# Mutating a minibinder against a zinc ribbon protein

The target is a zinc ribbon domain-containing protein from Verrucomicrobiota, or possibly one domain of it.

Target sequence: MGRSYWYECSRCGYRAKVSGRPDRGFNFFVQTIVCRDCKELYDAVTRVKLPVEPPTPKIVGDWRPLHLQQRPRFLTAPPTFQAALNRLLYTGSPRLRWQEFKPQCPVSAKHKVVAWTEADKCPRCGTHLDKSVLPYRIWD

Starting binder: MSEKIKKEIIEIIKEVLRKYPNKSTSMQAYIVLIMIVPRYYEEGKSEEEMSQALAFGPNKLYDLILELQQ

Predicted structure:
């Protein structure tokens, strides 16, 4: 189970709801990041368990020379993605594969982001952020 | 978060709430996350743009889902 907390700067009033560490639920992973350009914390999803459709039958002797071409990246969705999603929702044994994502600033891909943890400082004023005693949210 | 990406995620949330109204909030959030991939692929968006959308995170996603259910 993943946990998100309130982080609040008592000096400048900045607030964010983030995990404050790498964390996971059943179906995805998060990493708290800071963007120095935005002066903002984000919880980036870094892995998602994606449903995949079983391979369609092919002509015998799959002729494609894989050593000569790169395999397609997992970020491209197959045309039958809806069928795989329906299997996820309505069967007990869906086919699942982890897809990884590089953390990016949600404002601009040109902005550099770095990992942020609860030991790090407020992105606005550089003082300490107070972590809430109880989680704001438990997520799965 | 860019306003463009936020609007796109809100539209995905609305679709998930319409199609799967009886699923738990956590399952709806998960379906939203996995729908980003095919939606952005169909629109010709880059891997970087997908990663930017995924920096939305579970907290903001859950808050928006609950807000839009009202």
């Amino acid at each position: 189970m993943g946990r998100s907390y309130w982080y609040e700067c008592s000096r400048c009033g900045y607030r964010a709801k983030v995990s404050g560490r790498p964390d996971r639920g059943f179906n995805f992973f998060v990493q708290t990041i800071v963007c120095r350009d935005c002066k903002e914390l984000y919880d980036a999803v870094t892995r998602v368990k994606l449903p995949v459709e079983p391979p369609t039958p092919k002509i015998v002797g799959d002729w494609r020379p894989l050593h000569l071409q790169q395999r397609p990246r997992f970020l491209t969705a197959p045309p039958t993605f809806q069928a795989a999603l329906n299997r996820l929702l309505y069967t007990g044994s869906p086919r699942l594969r982890w897809q990884e994502f590089k953390p990016q600033c949600p404002v601009s891909a040109k902005h550099k982001v770095v990992a942020w943890t609860e030991a790090d400082k407020c992105p606005r004023c550089g003082t300490h952020l107070d972590k809430s005693v109880l989680p704001y949210r438990i997520w799965d | 978060m860019s306003e463009k990406i936020k609007k796109e995620i809100i539209e995905i949330i609305k679709e998930v709430l319409r199609k799967y109204p009886n699923k738990s909030t956590s399952m709806q959030a998960y379906i939203v996350l996995i729908m980003i991939v095919p939606r952005y692929y169909e629109e010709g968006k880059s891997e970087e743009e997908m990663s930017q959308a995924l920096a939305f995170g579970p907290n903001k996603l859950y808050d928006l889902i609950l807000e839009l259910q009202q």

Every structure and outcome here reflects how a structure prediction model sees the interface, and none is a laboratory measurement.

## L33F/L54I

Computed binding goes down with L33F/L54I. In the binder's second helix, L33 rests against the target's F28, and phenylalanine keeps that contact while also reaching V45. In the third helix, isoleucine at 54 touches the target's V45 and F101 just as leucine does, but the backbone hydrogen bond to V45 disappears. Binder S51 also loses its bond to the backbone of target K102.

Isoleucine branches close to the main chain, which may disturb the fit against the target's strand, though either mutation could be responsible. The starting design remains the parent, the best design so far and the base for the next mutant.

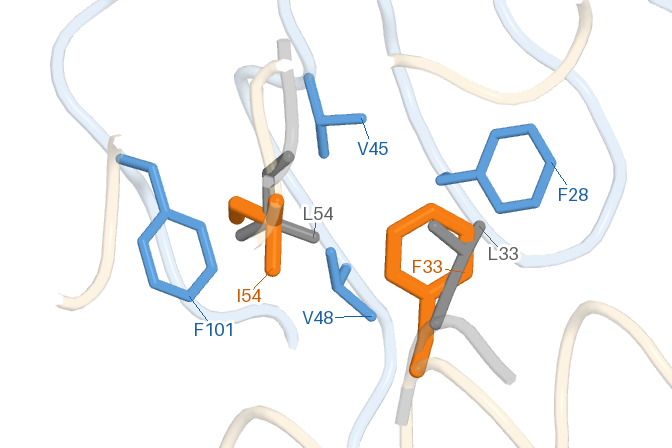
L33F and L54I near target F28, V45, V48 and F101, with old side chains in gray, new ones in orange and target residues in blue. In every panel, a dashed line is a polar contact in that particular model; the text follows the consensus of the predictions, so the two can differ.

## L33Q/E47W

With L33Q/E47W, computed binding falls sharply. Glutamine still meets the target's F28, but it brings a polar amide to a greasy surface. In the binder's third helix, E47 gives up a salt bridge with target R73, and the tryptophan lies against F101 instead. The backbone bond between binder L54 and target V45 is lost here too. Any of these changes could contribute, and both mutations are dropped.

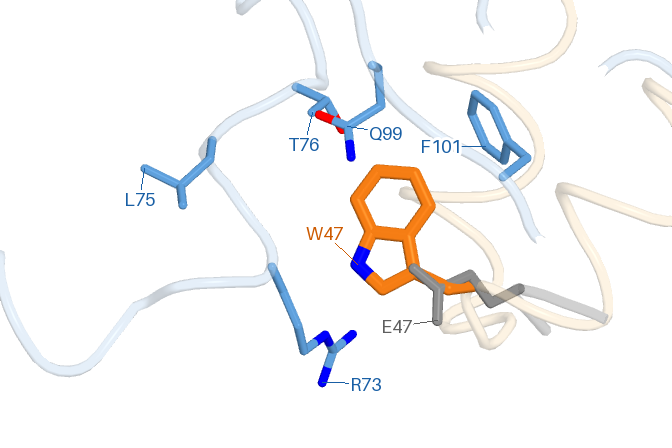
E47W with target R73, L75, T76, Q99 and F101.

## S2D

S2D leaves computed binding about where it was. This residue, in the loop at the binder's N-terminus, forms a hydrogen bond with target P106 from backbone to backbone. Aspartate keeps the bond, as one might expect when the side chain takes no part in it. The parent stays the same.

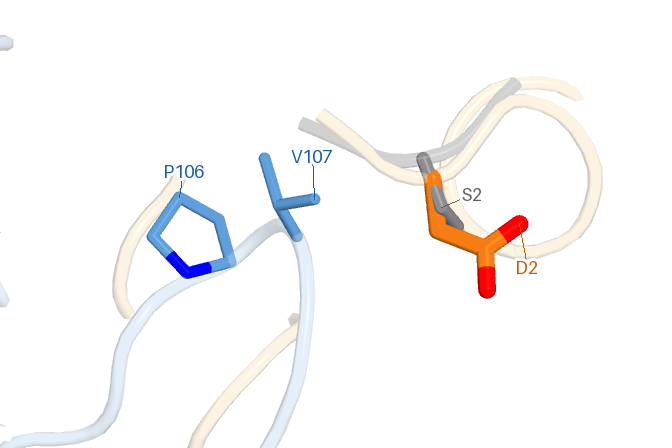
S2D beside target P106 and V107.

## E47I/N59Y

The E47I/N59Y mutant has lower computed binding. Isoleucine at 47, like tryptophan, trades the salt bridge with target R73 for contact with F101. In the binder's fourth helix, N59 hydrogen bonds to the target's R137 and the backbone of K17, and also touches Y136. Tyrosine leans on target S4 and K17 but makes neither bond. Both mutations replace specific polar pairings with simple packing, a plausible reason for the decline, and neither is kept.

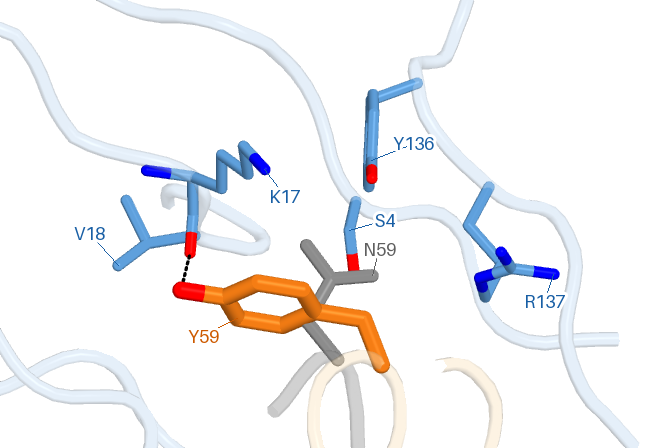
N59Y among target S4, K17, Y136 and R137.

## Y62K

Computed binding hardly moves with Y62K. The tyrosine, in the binder's fourth helix, lies against target R137 and W139, while lysine retains only R137. Losing the aromatic contact and putting a positive charge near an arginine might both seem costly, so the result suggests a forgiving position. The parent keeps its tyrosine.

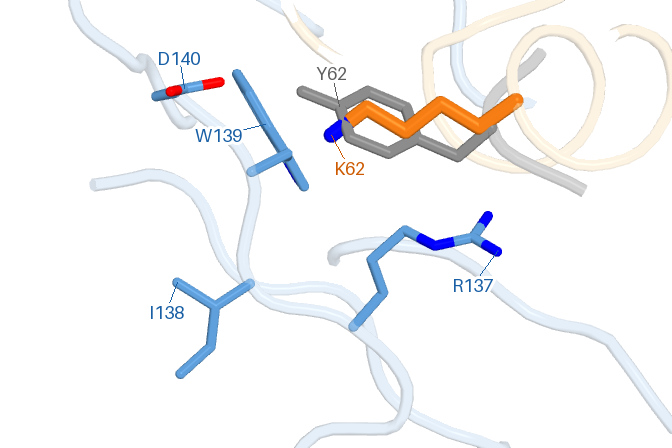
Y62K next to target R137 and W139.

## S2D/Q52M

S2D/Q52M raises computed binding. D2 again preserves the backbone bond to target P106. In the binder's third helix, Q52 touches P106 and A109 in a target loop and hydrogen bonds to the backbone of C105. Methionine gives up that bond, keeps both neighbors and adds S108.

Since S2D alone makes little difference, Q52M is the likely source of the gain. A flexible, nonpolar chain may suit the proline and alanine of this loop better than an amide does. This mutant becomes the parent, with both mutations.

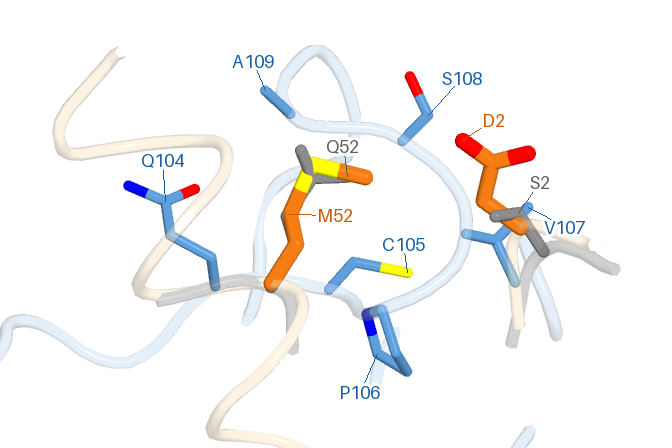
Q52M and S2D along the target loop from Q104 to A109.

## A29V

Computed binding goes up with A29V. Alanine at this spot in the binder's second helix has no consistent contact with the target, whereas valine reaches F28. That ring already meets binder L33 and P58, so the extra methyl groups probably extend an existing hydrophobic patch. Binder Y41 also picks up target T76, while N59 slips off target Y136. V29 joins the parent.

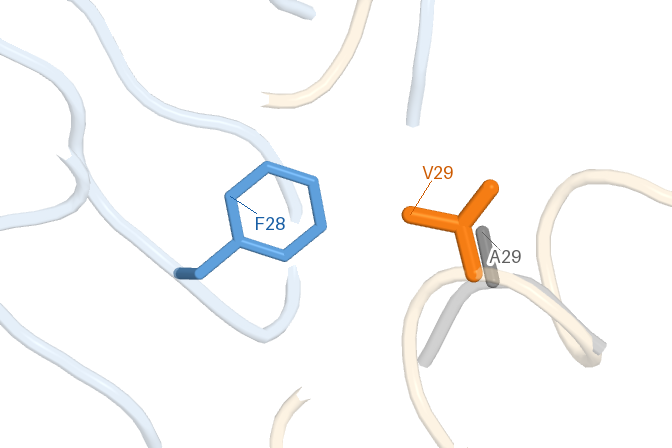
A29V and the target's F28.

## Y41R/S51N

Y41R/S51N also lifts computed binding. In the binder's second helix, Y41 rests on target T76, while arginine only grazes Q99. In the third helix, S51 hydrogen bonds to the backbone of target K102 and touches Q104. Asparagine sits against both residues, without that bond. These contacts offer no clear explanation for the gain, and the two mutations go forward together.

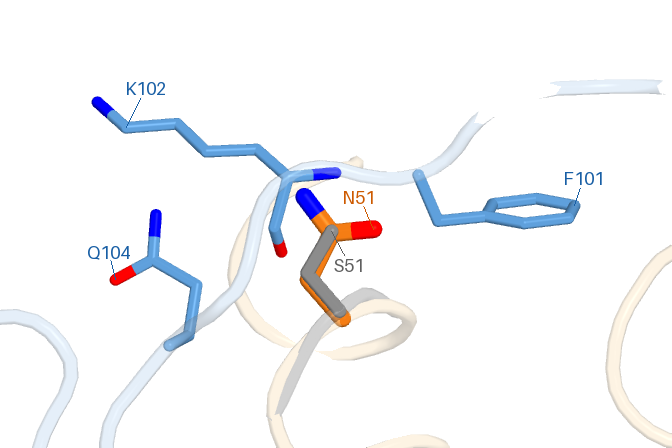
S51N with target F101, K102 and Q104.

## K23M/L33N

Computed binding drops steeply for K23M/L33N. In the loop before the binder's second helix, K23 by now hydrogen bonds to the backbone of target L89. Methionine stays against L89 but has no side-chain donor for that bond. The parent's L33 covers target F28 and V45, which the shorter, polar asparagine scarcely reaches, and binder I34 loses target P51. Poorer coverage of this nonpolar surface is a reasonable suspect, though the lost hydrogen bond may matter too. The parent is unchanged.

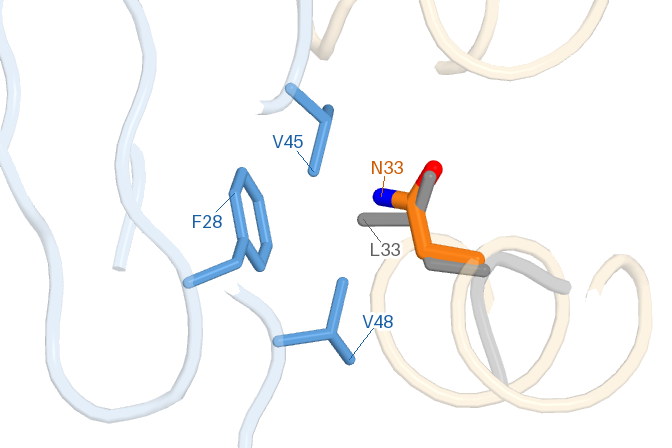
L33N facing target F28, V45 and V48.

## A55K

A55K on its own sends computed binding far down. The alanine, in the binder's third helix, tucks against target A44 and P106. Lysine keeps those neighbors and adds P103 and Q104, but contacts fail elsewhere: binder D2 loses its backbone bond to P106, V37 leaves target L50, and N51 leaves target K102.

A long, charged side chain seems to wedge apart surfaces that a methyl group lets close, so touching more of the target need not help. A55 stays.

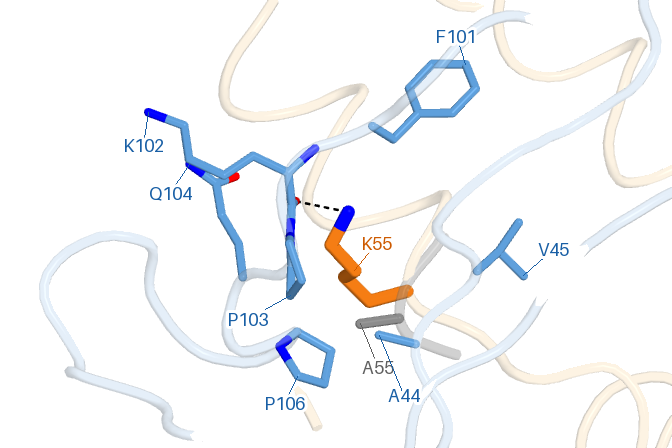
A55K amid target A44, P103, Q104 and P106.

## E42G/P58I

The result for E42G/P58I is a large fall in computed binding. Glycine removes binder E42's contact with target P78, and it also tends to destabilize helices. P58, at the start of the binder's fourth helix, nestles against target F28, V30 and W139. Isoleucine keeps F28 but shifts toward D43 and V45.

The backbone bonds from binder D2 to target P106 and from binder L54 to target V45 both vanish. Proline may help set the shape of this region, although the glycine could share the blame. Neither mutation is kept.

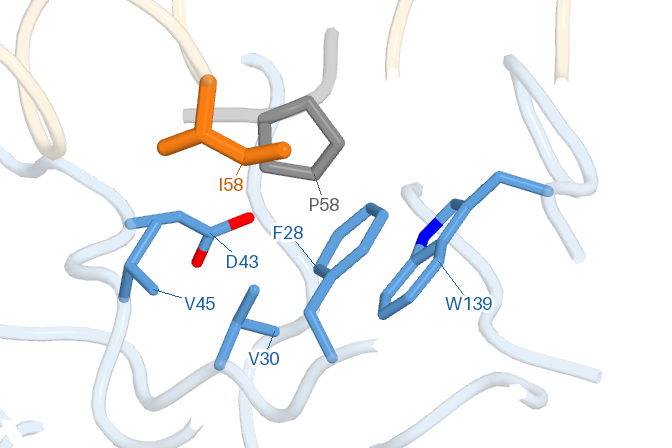
P58I with target F28, V30, D43, V45 and W139.

## L33R/D63V

L33R/D63V lowers computed binding drastically, and the binder can no longer be placed reliably on the target. There are therefore no new contacts to interpret. In the parent, L33 lies on the target's nonpolar F28 and V45, an awkward setting for a charged arginine. D63, in the binder's fourth helix, forms salt bridges with target K17 and R137 and a hydrogen bond with Y136, none of which a valine side chain can supply. Either change could be damaging, and the parent stands.

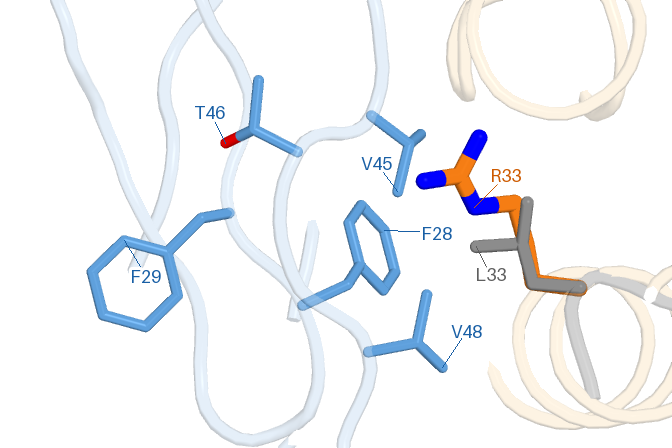
L33R near target F28, V45 and V48, with the mutant overlaid on the parent's pose.

## R41M

With R41M, computed binding holds roughly steady. Methionine exchanges the arginine's faint contact with target Q99 for one with T76, the earlier partner of tyrosine. Position 41 evidently does not need a positive charge, which hints that S51N may have mattered more in the earlier pair, though it is never tested alone. R41 remains.

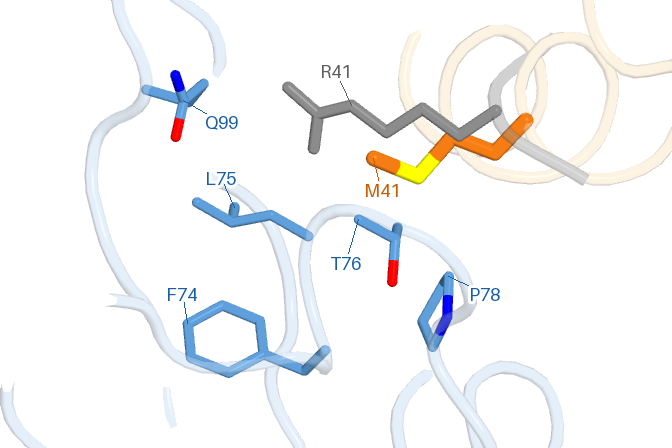
R41M near target T76, P78 and Q99.

## V37Y/N59E

Computed binding rises with V37Y/N59E. In the binder's second helix, V37 touches target L50 and F101. Tyrosine keeps both, extends to Q99 and hydrogen bonds to R97, making use of its ring and its hydroxyl.

At binder position 59, the parent's asparagine hydrogen bonds to target S4, R137 and the backbone of K17. Glutamate keeps the S4 bond, touches Y136 and forms salt bridges with K17 and R137. An acid is a natural match for these basic residues, and it offers pairings that tyrosine here does not. Binder V29 loses target F28, and Y62 loses target W139. Both mutations enter the parent, with their separate contributions unknown.

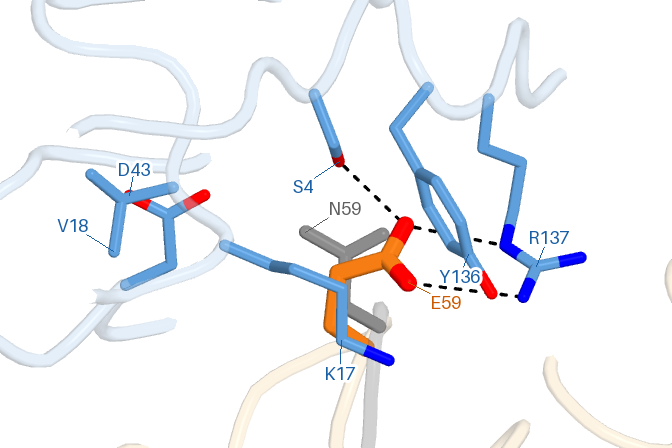
N59E among target S4, K17, Y136 and R137.

## E48D

E48D makes no real difference to computed binding. Both acids touch target A109 from the binder's third helix, and the shorter aspartate adds a hydrogen bond to Q104. Such a bond may bring little if water can satisfy the same groups. The parent retains E48.

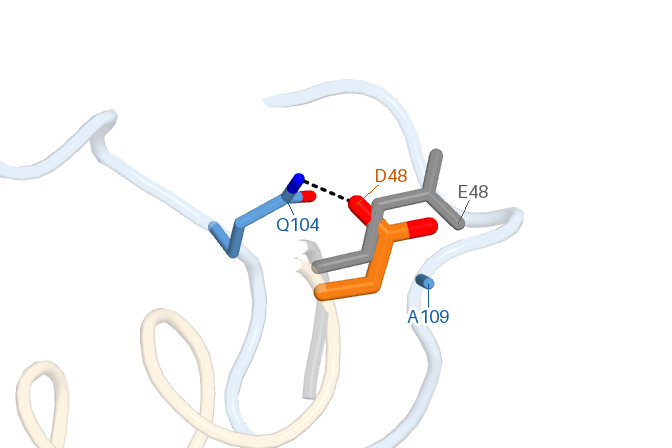
E48D beside target Q104 and A109.

## M1F/P38F

For M1F/P38F, computed binding is essentially flat. The binder's terminal methionine only brushes target P106 and V107, while phenylalanine settles against Y42 and P106. In the second helix, P38 touches target F81, and phenylalanine adds P51 and E53. Meanwhile, binder I34 loses target F81 and L54 loses its packing with target V45, so gains and losses may cancel. Neither mutation is carried forward.

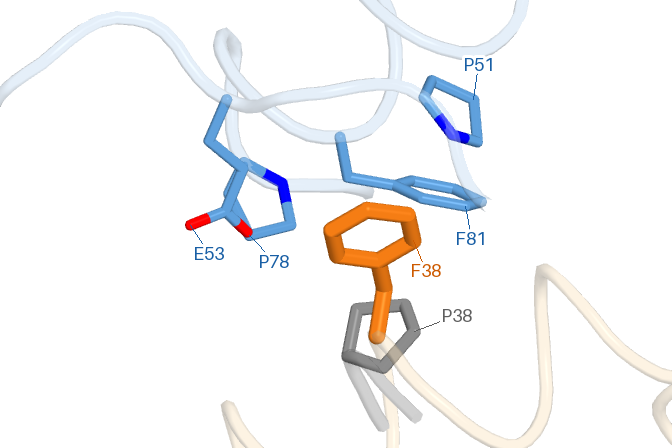
P38F with target P51, E53, P78 and F81.

## The overall best design

The best design carries S2D/A29V/V37Y/Y41R/S51N/Q52M/N59E. Its computed binding is far above that of the start, and its interface is predicted with confidence.

Final binder: MDEKIKKEIIEIIKEVLRKYPNKSTSMQVYIVLIMIYPRYREEGKSEEEMNMALAFGPEKLYDLILELQQ

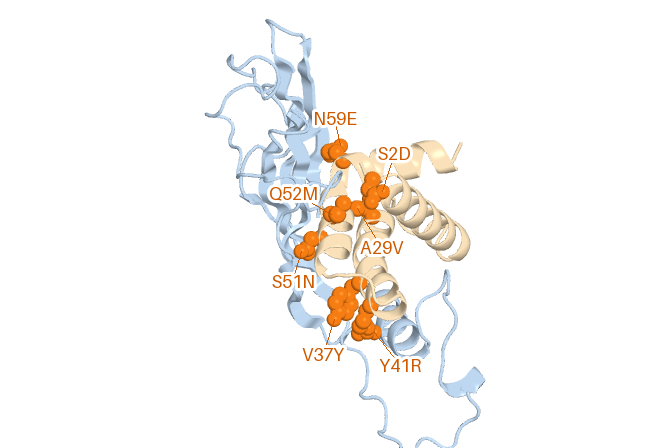
The whole final complex, with the target in pale blue, the binder in pale orange and side chains that differ from the start as orange spheres.

## What this target wants

The predictions favor a largely nonpolar second helix. Binder M27, Y30, I31, L33 and I34 cover a target surface that includes F28, V45, L50, F81, L85, L88 and L89. Valine is favored over alanine at 29, although its contact with F28 does not persist. Tyrosine at 37 can lie on target F101 while bonding to R97. Leucine looks safest at 33: every mutant that replaces it declines, most severely with polar or charged residues, though each also carries a second mutation.

In the third helix, the predictions favor methionine at 52 against the target's P106 loop, a small alanine at 55, and leucine at 54 with its backbone bond to target V45 intact. N51 sits against target F101, K102 and Q104. Both mutants that replace E47 with a nonpolar residue decline, but its role is not isolated. In the fourth helix, the favored arrangement is proline at 58 against target F28 and V30, followed by acids at 59 and 63 facing the basic patch of K17 and R137.

Binder positions 2, 41, 48 and 62 tolerate the single substitutions tried, as do 1 and 38 when changed together. The predictions argue against a long, charged residue at 55 and, less directly, against polar groups at 33, nonpolar replacements for the fourth helix's acids, and changes that disrupt the backbone hydrogen bonds to the target.